Editing a minibinder against elongation factor 1-beta

The surface this binder covers is a patch of strands and adjoining loops on elongation factor 1-beta from Methanosphaerula palustris, where hydrophobic side chains lie beside charged ones. The binder is a helical miniprotein of 88 residues.

Target sequence: MGSVALILKVMPESPDVDLEALKAAMRAKVPSIQDIQEEPIGFGLKALKVMAVVSDQGGETDALEEALSSIEGVERAEIAELTLT

Starting binder sequence: SSRRERLRREALRAALDFVERGMEDERAMERFVRALAAFVVEVELGGRSEELRRRREEELVELAREIAGLAPRLLVRAAMHIFERAAQ

Predicted complex (target, then binder):
């Protein structure tokens, strides 16, 4: 069975979003998350760099991206890198 | 200073115009990102050399332009936060 390693970039909806609470919400919704790193992007903004591993079955990568996008406090979530394993 | 306050008002006006036009108007976006960068440079580097300020301003314009393309509402929110802090 193959799997997919993903790196996603998650942008909070404002500079005021509690990043620790957001990370907790992300881990609760997406158990496949392996790591979350904060990345400063300027103008007082930070992004979250998320590493996850999911099944290579159809739709799993899109479902993960949508799940992260749906979390309260997220402005945008998108896959930045994808590696088949 | 009056220069800092003038730049703040110009950036705020440009941000509001960009929002009013639906955050899709390219000319309004360009005015906003340039005005925001100019203000931020004045806050960060007011009193420093023109060459240092000019270089930083170019970097900030490019960064703001990139954010506006990906998440224009987020850039506007960040700018409002910056304007609020500077008004104190």
């Amino acid at each position: 069975m193959g799997s997919v390693a993903l790196i996603l970039k998650v942008m909070p909806e404002s500079p005021d979003v509690d990043l620790e609470a957001l990370k907790a919400a992300m881990r609760a919704k997406v158990p496949s998350i392996q790591d979350i790193q904060e990345e400063p992007i300027g103008f007082g903004l930070k992004a979250l760099k998320v590493m996850a591993v999911v099944s290579d079955q159809g739709g799993e990568t899109d479902a993960l991206e949508e799940a992260l996008s749906s979390i309260e406090g997220v402005e945008r979530a998108e896959i930045a890198e994808l590696t088949l394993t | 200073s009056s220069r800092r306050e003038r730049l703040r008002r110009e950036a705020l006006r440009a941000a509001l115009d960009f929002v009013e036009r639906g955050m899709e108007d390219e000319r309004a976006m360009e005015r906003f990102v340039r005005a925001l960068a100019a203000f931020v440079v004045e806050v960060e580097l007011g009193g420093r050399s023109e060459e240092l300020r000019r270089r930083r301003e170019e970097e900030l314009v490019e960064l703001a332009r990139e954010i506006a393309g990906l998440a224009p509402r987020l850039l506007v929110r960040a700018a409002m936060h910056i304007f609020e802090r500077a008004a104190q």

All structures and binding effects here are computed, so experiments might show something different. Each step edits the parent, meaning the best design so far, and is compared with it. Edited residues always belong to the binder.

Step 1. With Leu70→Lys + His81→Lys, does the binder become less sticky toward the target? Prediction: No, it is expected to become much stickier. In helix 3, Lys70 keeps the leucine's backbone hydrogen bond to target Arg76, adds packing against target Met11, Arg76 and Glu78, and forms a salt bridge with that glutamate. In helix 4, Lys81 still rests on target Pro15 and turns a hydrogen bond with target Asp16 into a salt bridge. Pairing lysines with acidic residues probably outweighs a few lost hydrophobic contacts, though neither edit can be credited alone. Both are carried forward.

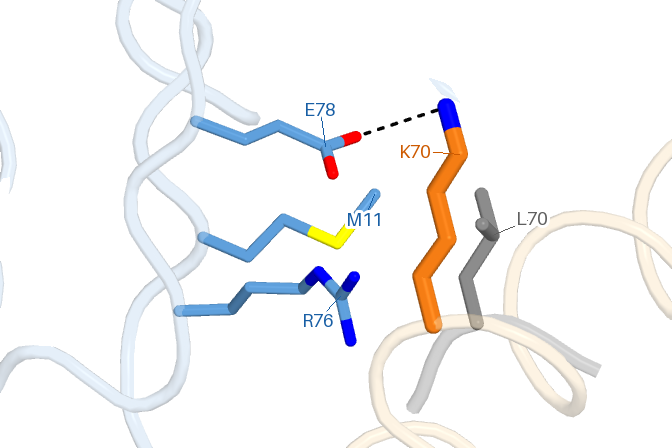
Leu70→Lys is shown with target Met11, Arg76 and Glu78, with the old side chain in gray, the new one in orange and target residues in blue. Only one of the repeated predictions is pictured each time, with dashes for its possible hydrogen bonds; the text goes by what most predictions agree on, which may be fewer bonds.

Step 2. What change in predicted affinity results from Ala64→Val + Arg73→Pro + Leu74→Val? Prediction: Modelled affinity falls sharply. Val64 in helix 3 touches target Phe43 as alanine did. In helix 4, Pro73 gives up the arginine's salt bridge to target Glu75, while Val74 trades target Pro12 and Ser14 for Met11, Glu13 and Glu75. Proline and branched valine may also disturb the start of this helix, but their effects are not separated. The parent stays.

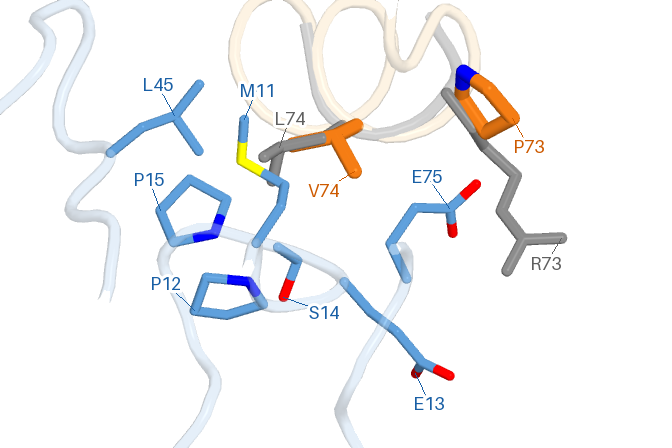
Leu74→Val + Arg73→Pro are shown beside target Met11 through Pro15, Leu45 and Glu75.

Step 3. Does the Ala78→Val + Lys81→Tyr variant gain or lose affinity compared with the parent? Prediction: It loses a great deal of computed affinity. In helix 4, Val78 reaches target Pro15 and Phe43 as well as Leu45, and Tyr81 offers target Asp16 a hydrogen bond in place of a salt bridge. The missing charge or crowding at position 78 could explain why more contact does not help. Neither edit is kept.

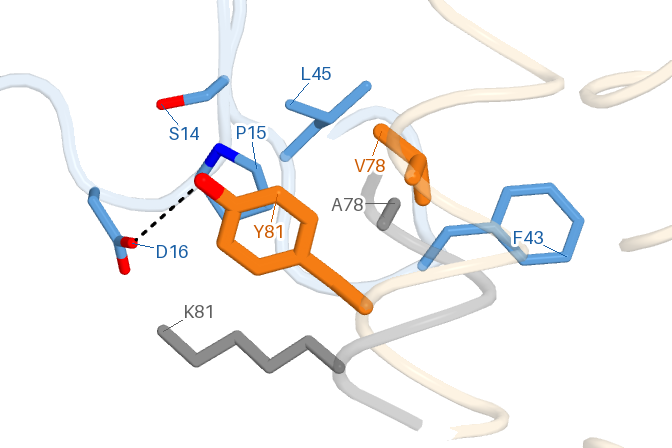
Ala78→Val + Lys81→Tyr are shown with target Pro15, Asp16, Phe43 and Leu45.

Step 4. Does Leu74→Gly make the binder less sticky? Prediction: No, the modelled binder becomes stickier. The leucine lay against target Pro12, Ser14 and Leu45. Without that side chain, the backbone at position 74 forms hydrogen bonds with the backbone of target Glu13 and with target Glu75. Removing bulk seems to let helix 4 settle closer to the surface. Gly74 joins the parent.

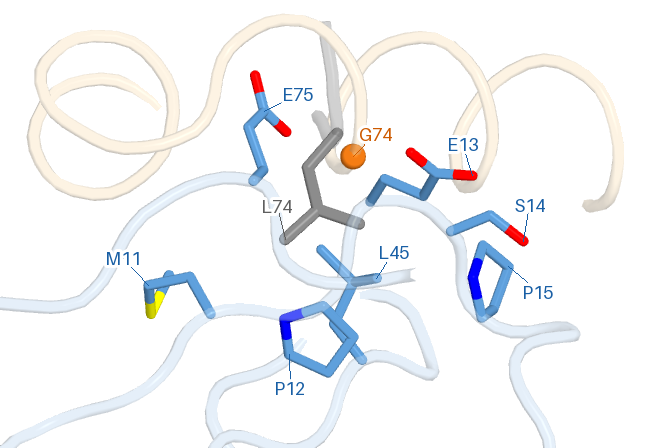
Leu74→Gly is shown among target Pro12, Glu13, Ser14, Leu45 and Glu75.

Step 5. How does predicted affinity respond to Ala78→Trp + Lys81→Ala? Prediction: It drops steeply. In the parent, Ala78 fits against target Pro15, Phe43 and Leu45, and Lys81 pairs with target Asp16. The variant cannot be placed reliably on the target, so its contacts are unknown. Tryptophan may be too large for the space, and alanine cannot make the salt bridge. Both edits are dropped.

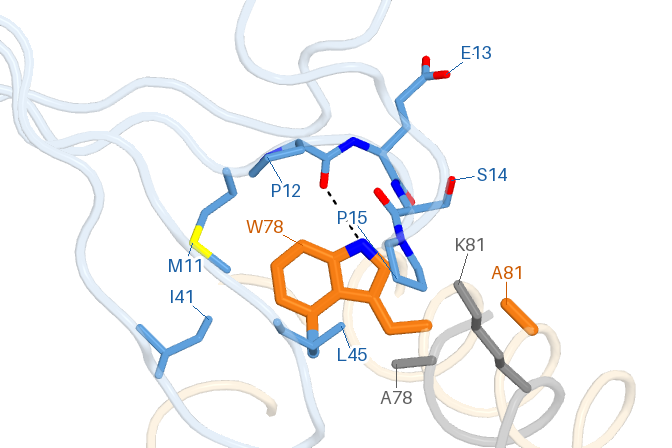
Ala78→Trp + Lys81→Ala are shown with target Met11 through Pro15, Ile41 and Leu45.

Step 6. Is affinity gained or lost with Val61→Arg? Prediction: Neither; computed affinity is about the same. Position 61 lies in helix 3, and neither side chain makes lasting contact with the target, which probably explains the indifference. The parent keeps valine.

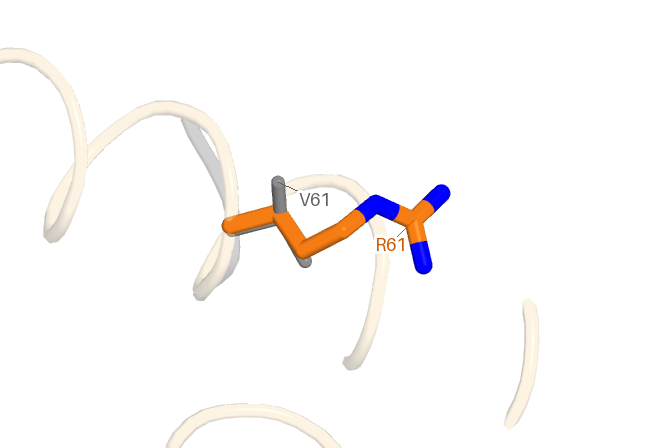
Val61→Arg is shown with no target residue near enough to draw.

Step 7. With Gly74→Glu, does the binder become less sticky? Prediction: Yes, it is expected to be far less sticky. Glycine made backbone hydrogen bonds with target Glu13 and Glu75, whereas the variant yields no trustworthy bound arrangement. A likely reason is that glutamate brings both bulk and negative charge to a tight spot beside two acidic residues. The edit is discarded.

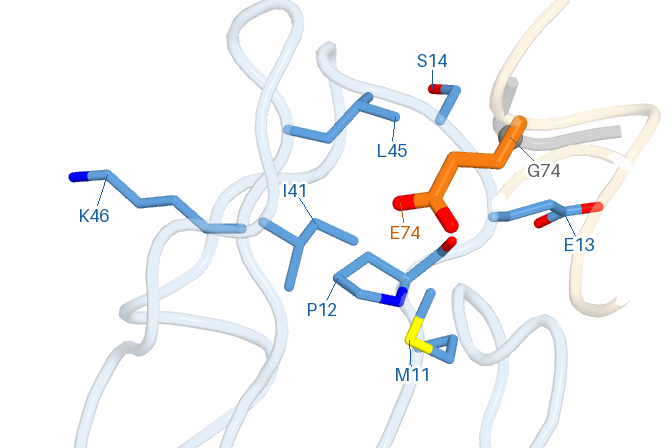
Gly74→Glu is shown with target Met11 through Ser14, Ile41, Leu45 and Lys46.

Step 8. What happens to predicted affinity after Leu60→Tyr + Ala64→Phe + Lys70→Phe? Prediction: It falls a long way. Along helix 3, the new rings at 60 and 64 still meet target Phe43, but binder Leu36 and Leu63 lose touch with it, suggesting crowding. Phe70 lies against target Lys9, Met11, Arg76 and Glu78 without the lysine's salt bridge. Either change could contribute, and the parent is unchanged.

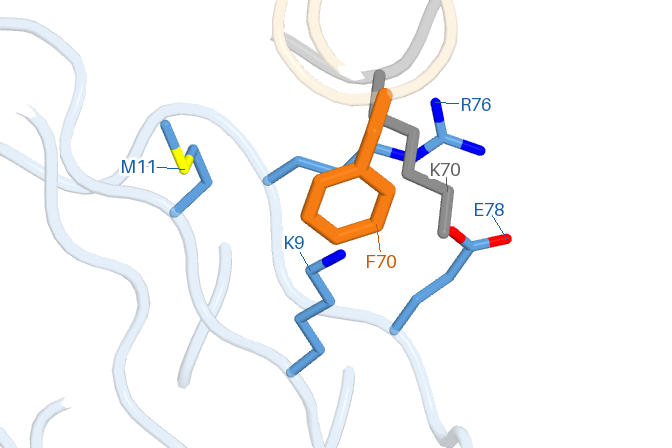
Lys70→Phe is shown beside target Lys9, Met11, Arg76 and Glu78.

Step 9. Does Glu24→Arg + Gly74→Ala + Phe83→Val gain or lose affinity relative to the parent? Prediction: It gains modelled affinity. Ala74 retains glycine's backbone hydrogen bonds and adds packing against target Glu13 and Leu45, although binder Arg77 loses its hydrogen bond to the target Glu13 backbone. Position 24, in a loop, and position 83, in helix 4, have no stable target contact before or after. A methyl group filling a small gap is a plausible explanation, but the other edits may matter indirectly. All three are carried forward.

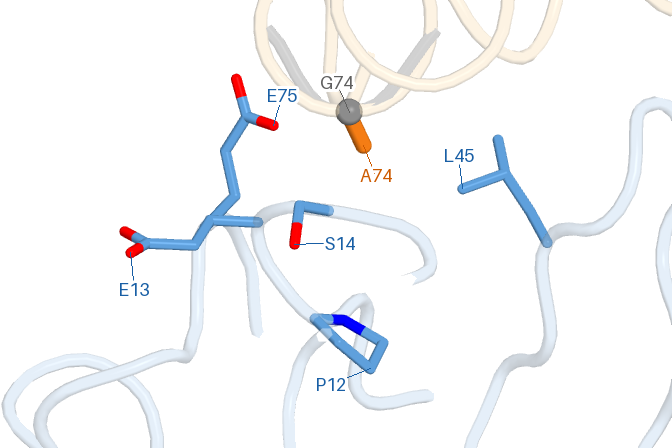
Gly74→Ala is shown with target Pro12, Glu13, Ser14, Leu45 and Glu75.

Step 10. Is the binder less sticky with Ala74→Ile? Prediction: Yes, the modelled binder is much less sticky. Isoleucine touches target Met11, Glu13, Leu45 and Glu75, but the backbone hydrogen bonds at position 74 disappear, and binder Ala71 loses its packing. The larger side chain appears to prop the helix away from the target. Alanine stays.

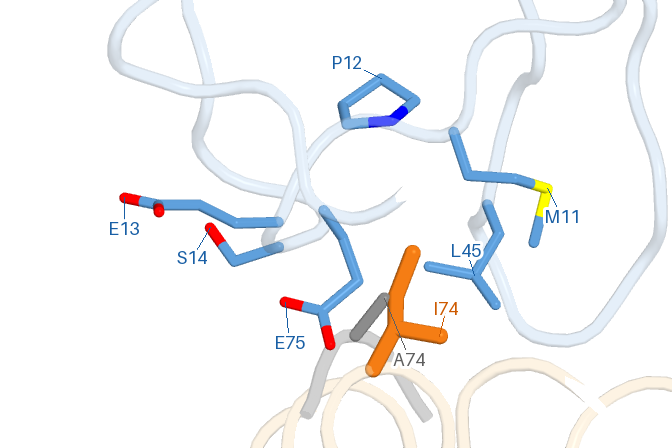
Ala74→Ile is shown among target Met11, Glu13, Leu45 and Glu75.

Step 11. What change in predicted affinity follows Leu60→Lys + Lys70→Phe? Prediction: It declines sharply. Lys60 abandons the leucine's contact with target Phe43, while Phe70 only grazes target Arg76 and has no salt bridge to target Glu78. The binder shifts, bringing its Phe18 and Met23 onto the target as its Leu36, Val40 and Leu63 leave target Phe43. Adding charge to a hydrophobic cluster while removing it from a salt bridge may weaken both anchors. Neither edit is kept.

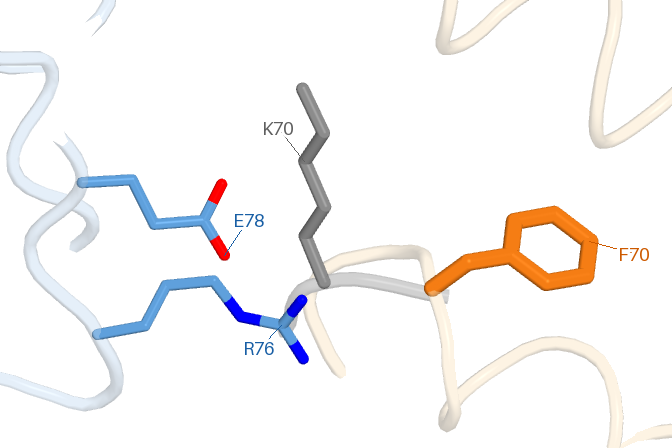
Lys70→Phe is shown with target Arg76 and Glu78.

Step 12. Does the Ile67→Phe variant gain or lose affinity? Prediction: It suffers a large loss of computed affinity. From helix 3, isoleucine contacts target Ile41, Phe43 and Leu45 together. Phenylalanine reaches target Met11 but lets go of Phe43, and binder Ala74 loses target Leu45. Both side chains are hydrophobic, so shape is the likely issue. The parent retains isoleucine.

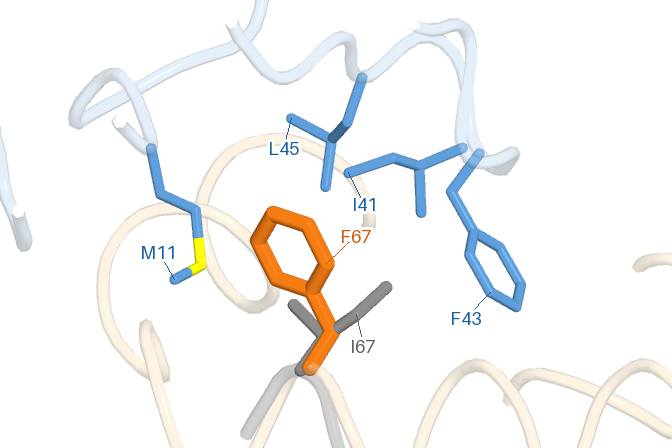
Ile67→Phe is shown beside target Met11, Ile41, Phe43 and Leu45.

Step 13. Does Leu60→Trp + Ala74→Val + Lys81→Trp leave the binder less sticky? Prediction: Yes, it is expected to be far less sticky. Trp60 keeps target Phe43 and adds Gly42. Val74 makes packing contacts but lacks alanine's backbone hydrogen bonds, and Trp81 replaces the salt bridge to target Asp16 with a hydrogen bond. Binder Lys70 also loses its bridge to target Glu78. Extra packing apparently cannot repay these polar losses, and the edits are set aside.

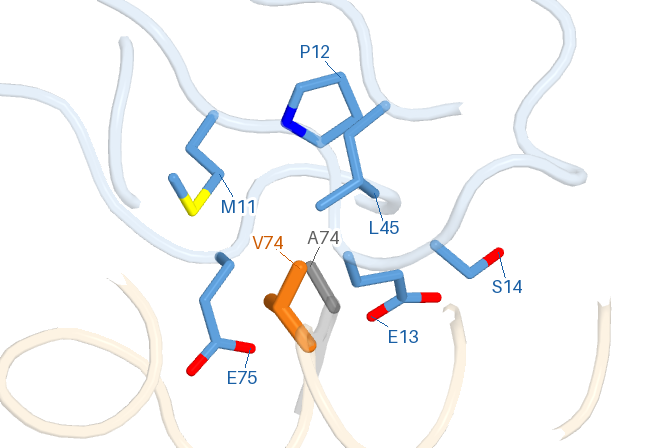
Ala74→Val is shown with target Met11, Glu13, Leu45 and Glu75.

Step 14. How does predicted affinity change with Pro72→Asn + Ala74→Tyr + Lys81→His? Prediction: It falls steeply. In the parent's helix 4, Pro72 merely brushes target Glu75, Ala74 hydrogen-bonds to target Glu13 and Glu75, and Lys81 pairs with target Asp16. No dependable complex emerges for the variant, so there are no new contacts to explain the result. Tyrosine's bulk and histidine's weaker charge are both suspects. The parent stands.

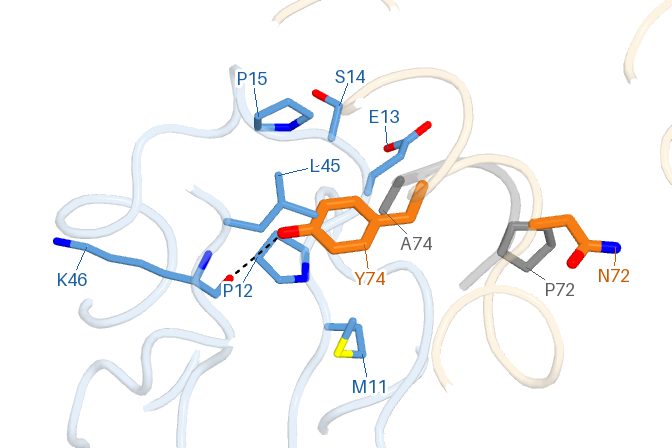
Ala74→Tyr + Pro72→Asn are shown with target Met11 through Pro15, Leu45 and Lys46.

Step 15. Is affinity gained or lost with Leu63→Lys + Ala74→Leu? Prediction: Much of the modelled affinity is lost. The parent's Leu63, in helix 3, rests on target Phe43, and its Ala74 sits against target Glu13 and Leu45. Where the variant would sit is uncertain. Lysine may suit the hydrophobic cluster poorly, and leucine may block the close approach of helix 4. Neither edit is adopted.

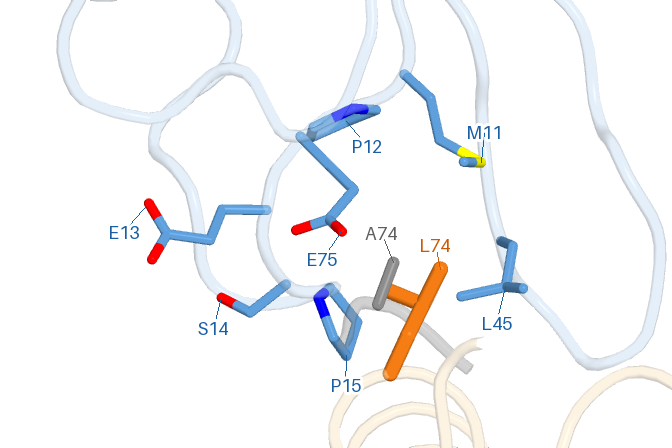
Ala74→Leu is shown beside target Met11 through Pro15, Leu45 and Glu75.

Step 16. With Leu63→Phe + Lys70→Thr + Ala74→Leu, does the binder become less sticky? Prediction: Yes, the modelled binder is much less sticky. Phe63 only skims target Ile41 and Phe43. Thr70 holds on to target Arg76 but forfeits the salt bridge to target Glu78. Leu74 spreads over target Met11, Pro12, Ser14, Pro15 and Leu45, keeping the hydrogen bond to target Glu75 but losing the one to Glu13. Any of these changes could contribute, and the parent remains.

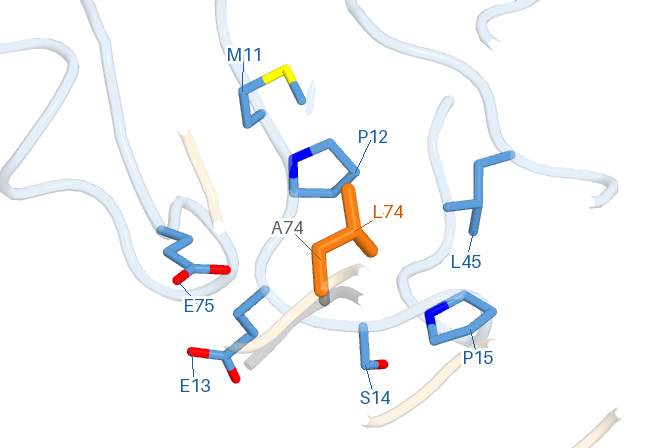
Ala74→Leu is shown among target Met11, Pro12, Glu13, Ser14, Pro15, Leu45 and Glu75.

The best design overall comes from step 9 and is predicted to bind far better than the starting binder. Relative to the start, it carries Glu24→Arg + Leu70→Lys + Leu74→Ala + His81→Lys + Phe83→Val, and its interface is modelled with confidence.

Final binder sequence: SSRRERLRREALRAALDFVERGMRDERAMERFVRALAAFVVEVELGGRSEELRRRREEELVELAREIAGKAPRALVRAAMKIVERAAQ

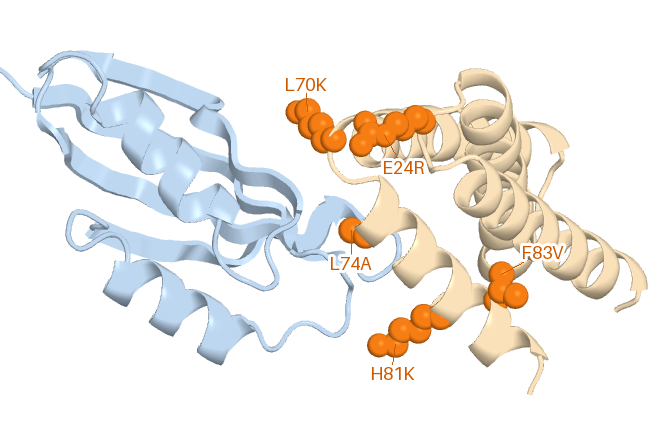
The whole final complex is shown with the target in pale blue, the binder in pale orange and the side chains that differ from the start as orange spheres.

What does this target want from a binder? The predictions favor a hydrophobic cradle around target Phe43, built from binder Leu36, Val40, Leu60, Leu63, Ala64, Ile67, Leu75, Ala78 and Ile82, with isoleucine preferred over phenylalanine at 67. They favor a very small residue at binder position 74, alanine or glycine, whose backbone can hydrogen-bond to target Glu13 and Glu75. They also favor designs with lysines at binder positions 70 and 81, facing target Glu78 and Asp16, although neither position is edited alone.

The clearest things to avoid are a bulky or acidic residue at binder position 74 and phenylalanine at 67. With less certainty, because those edits come in groups, the predictions also argue against enlarging Ala78, placing lysine or aromatic rings in the cradle, and removing the positive charges that face the target's acidic residues.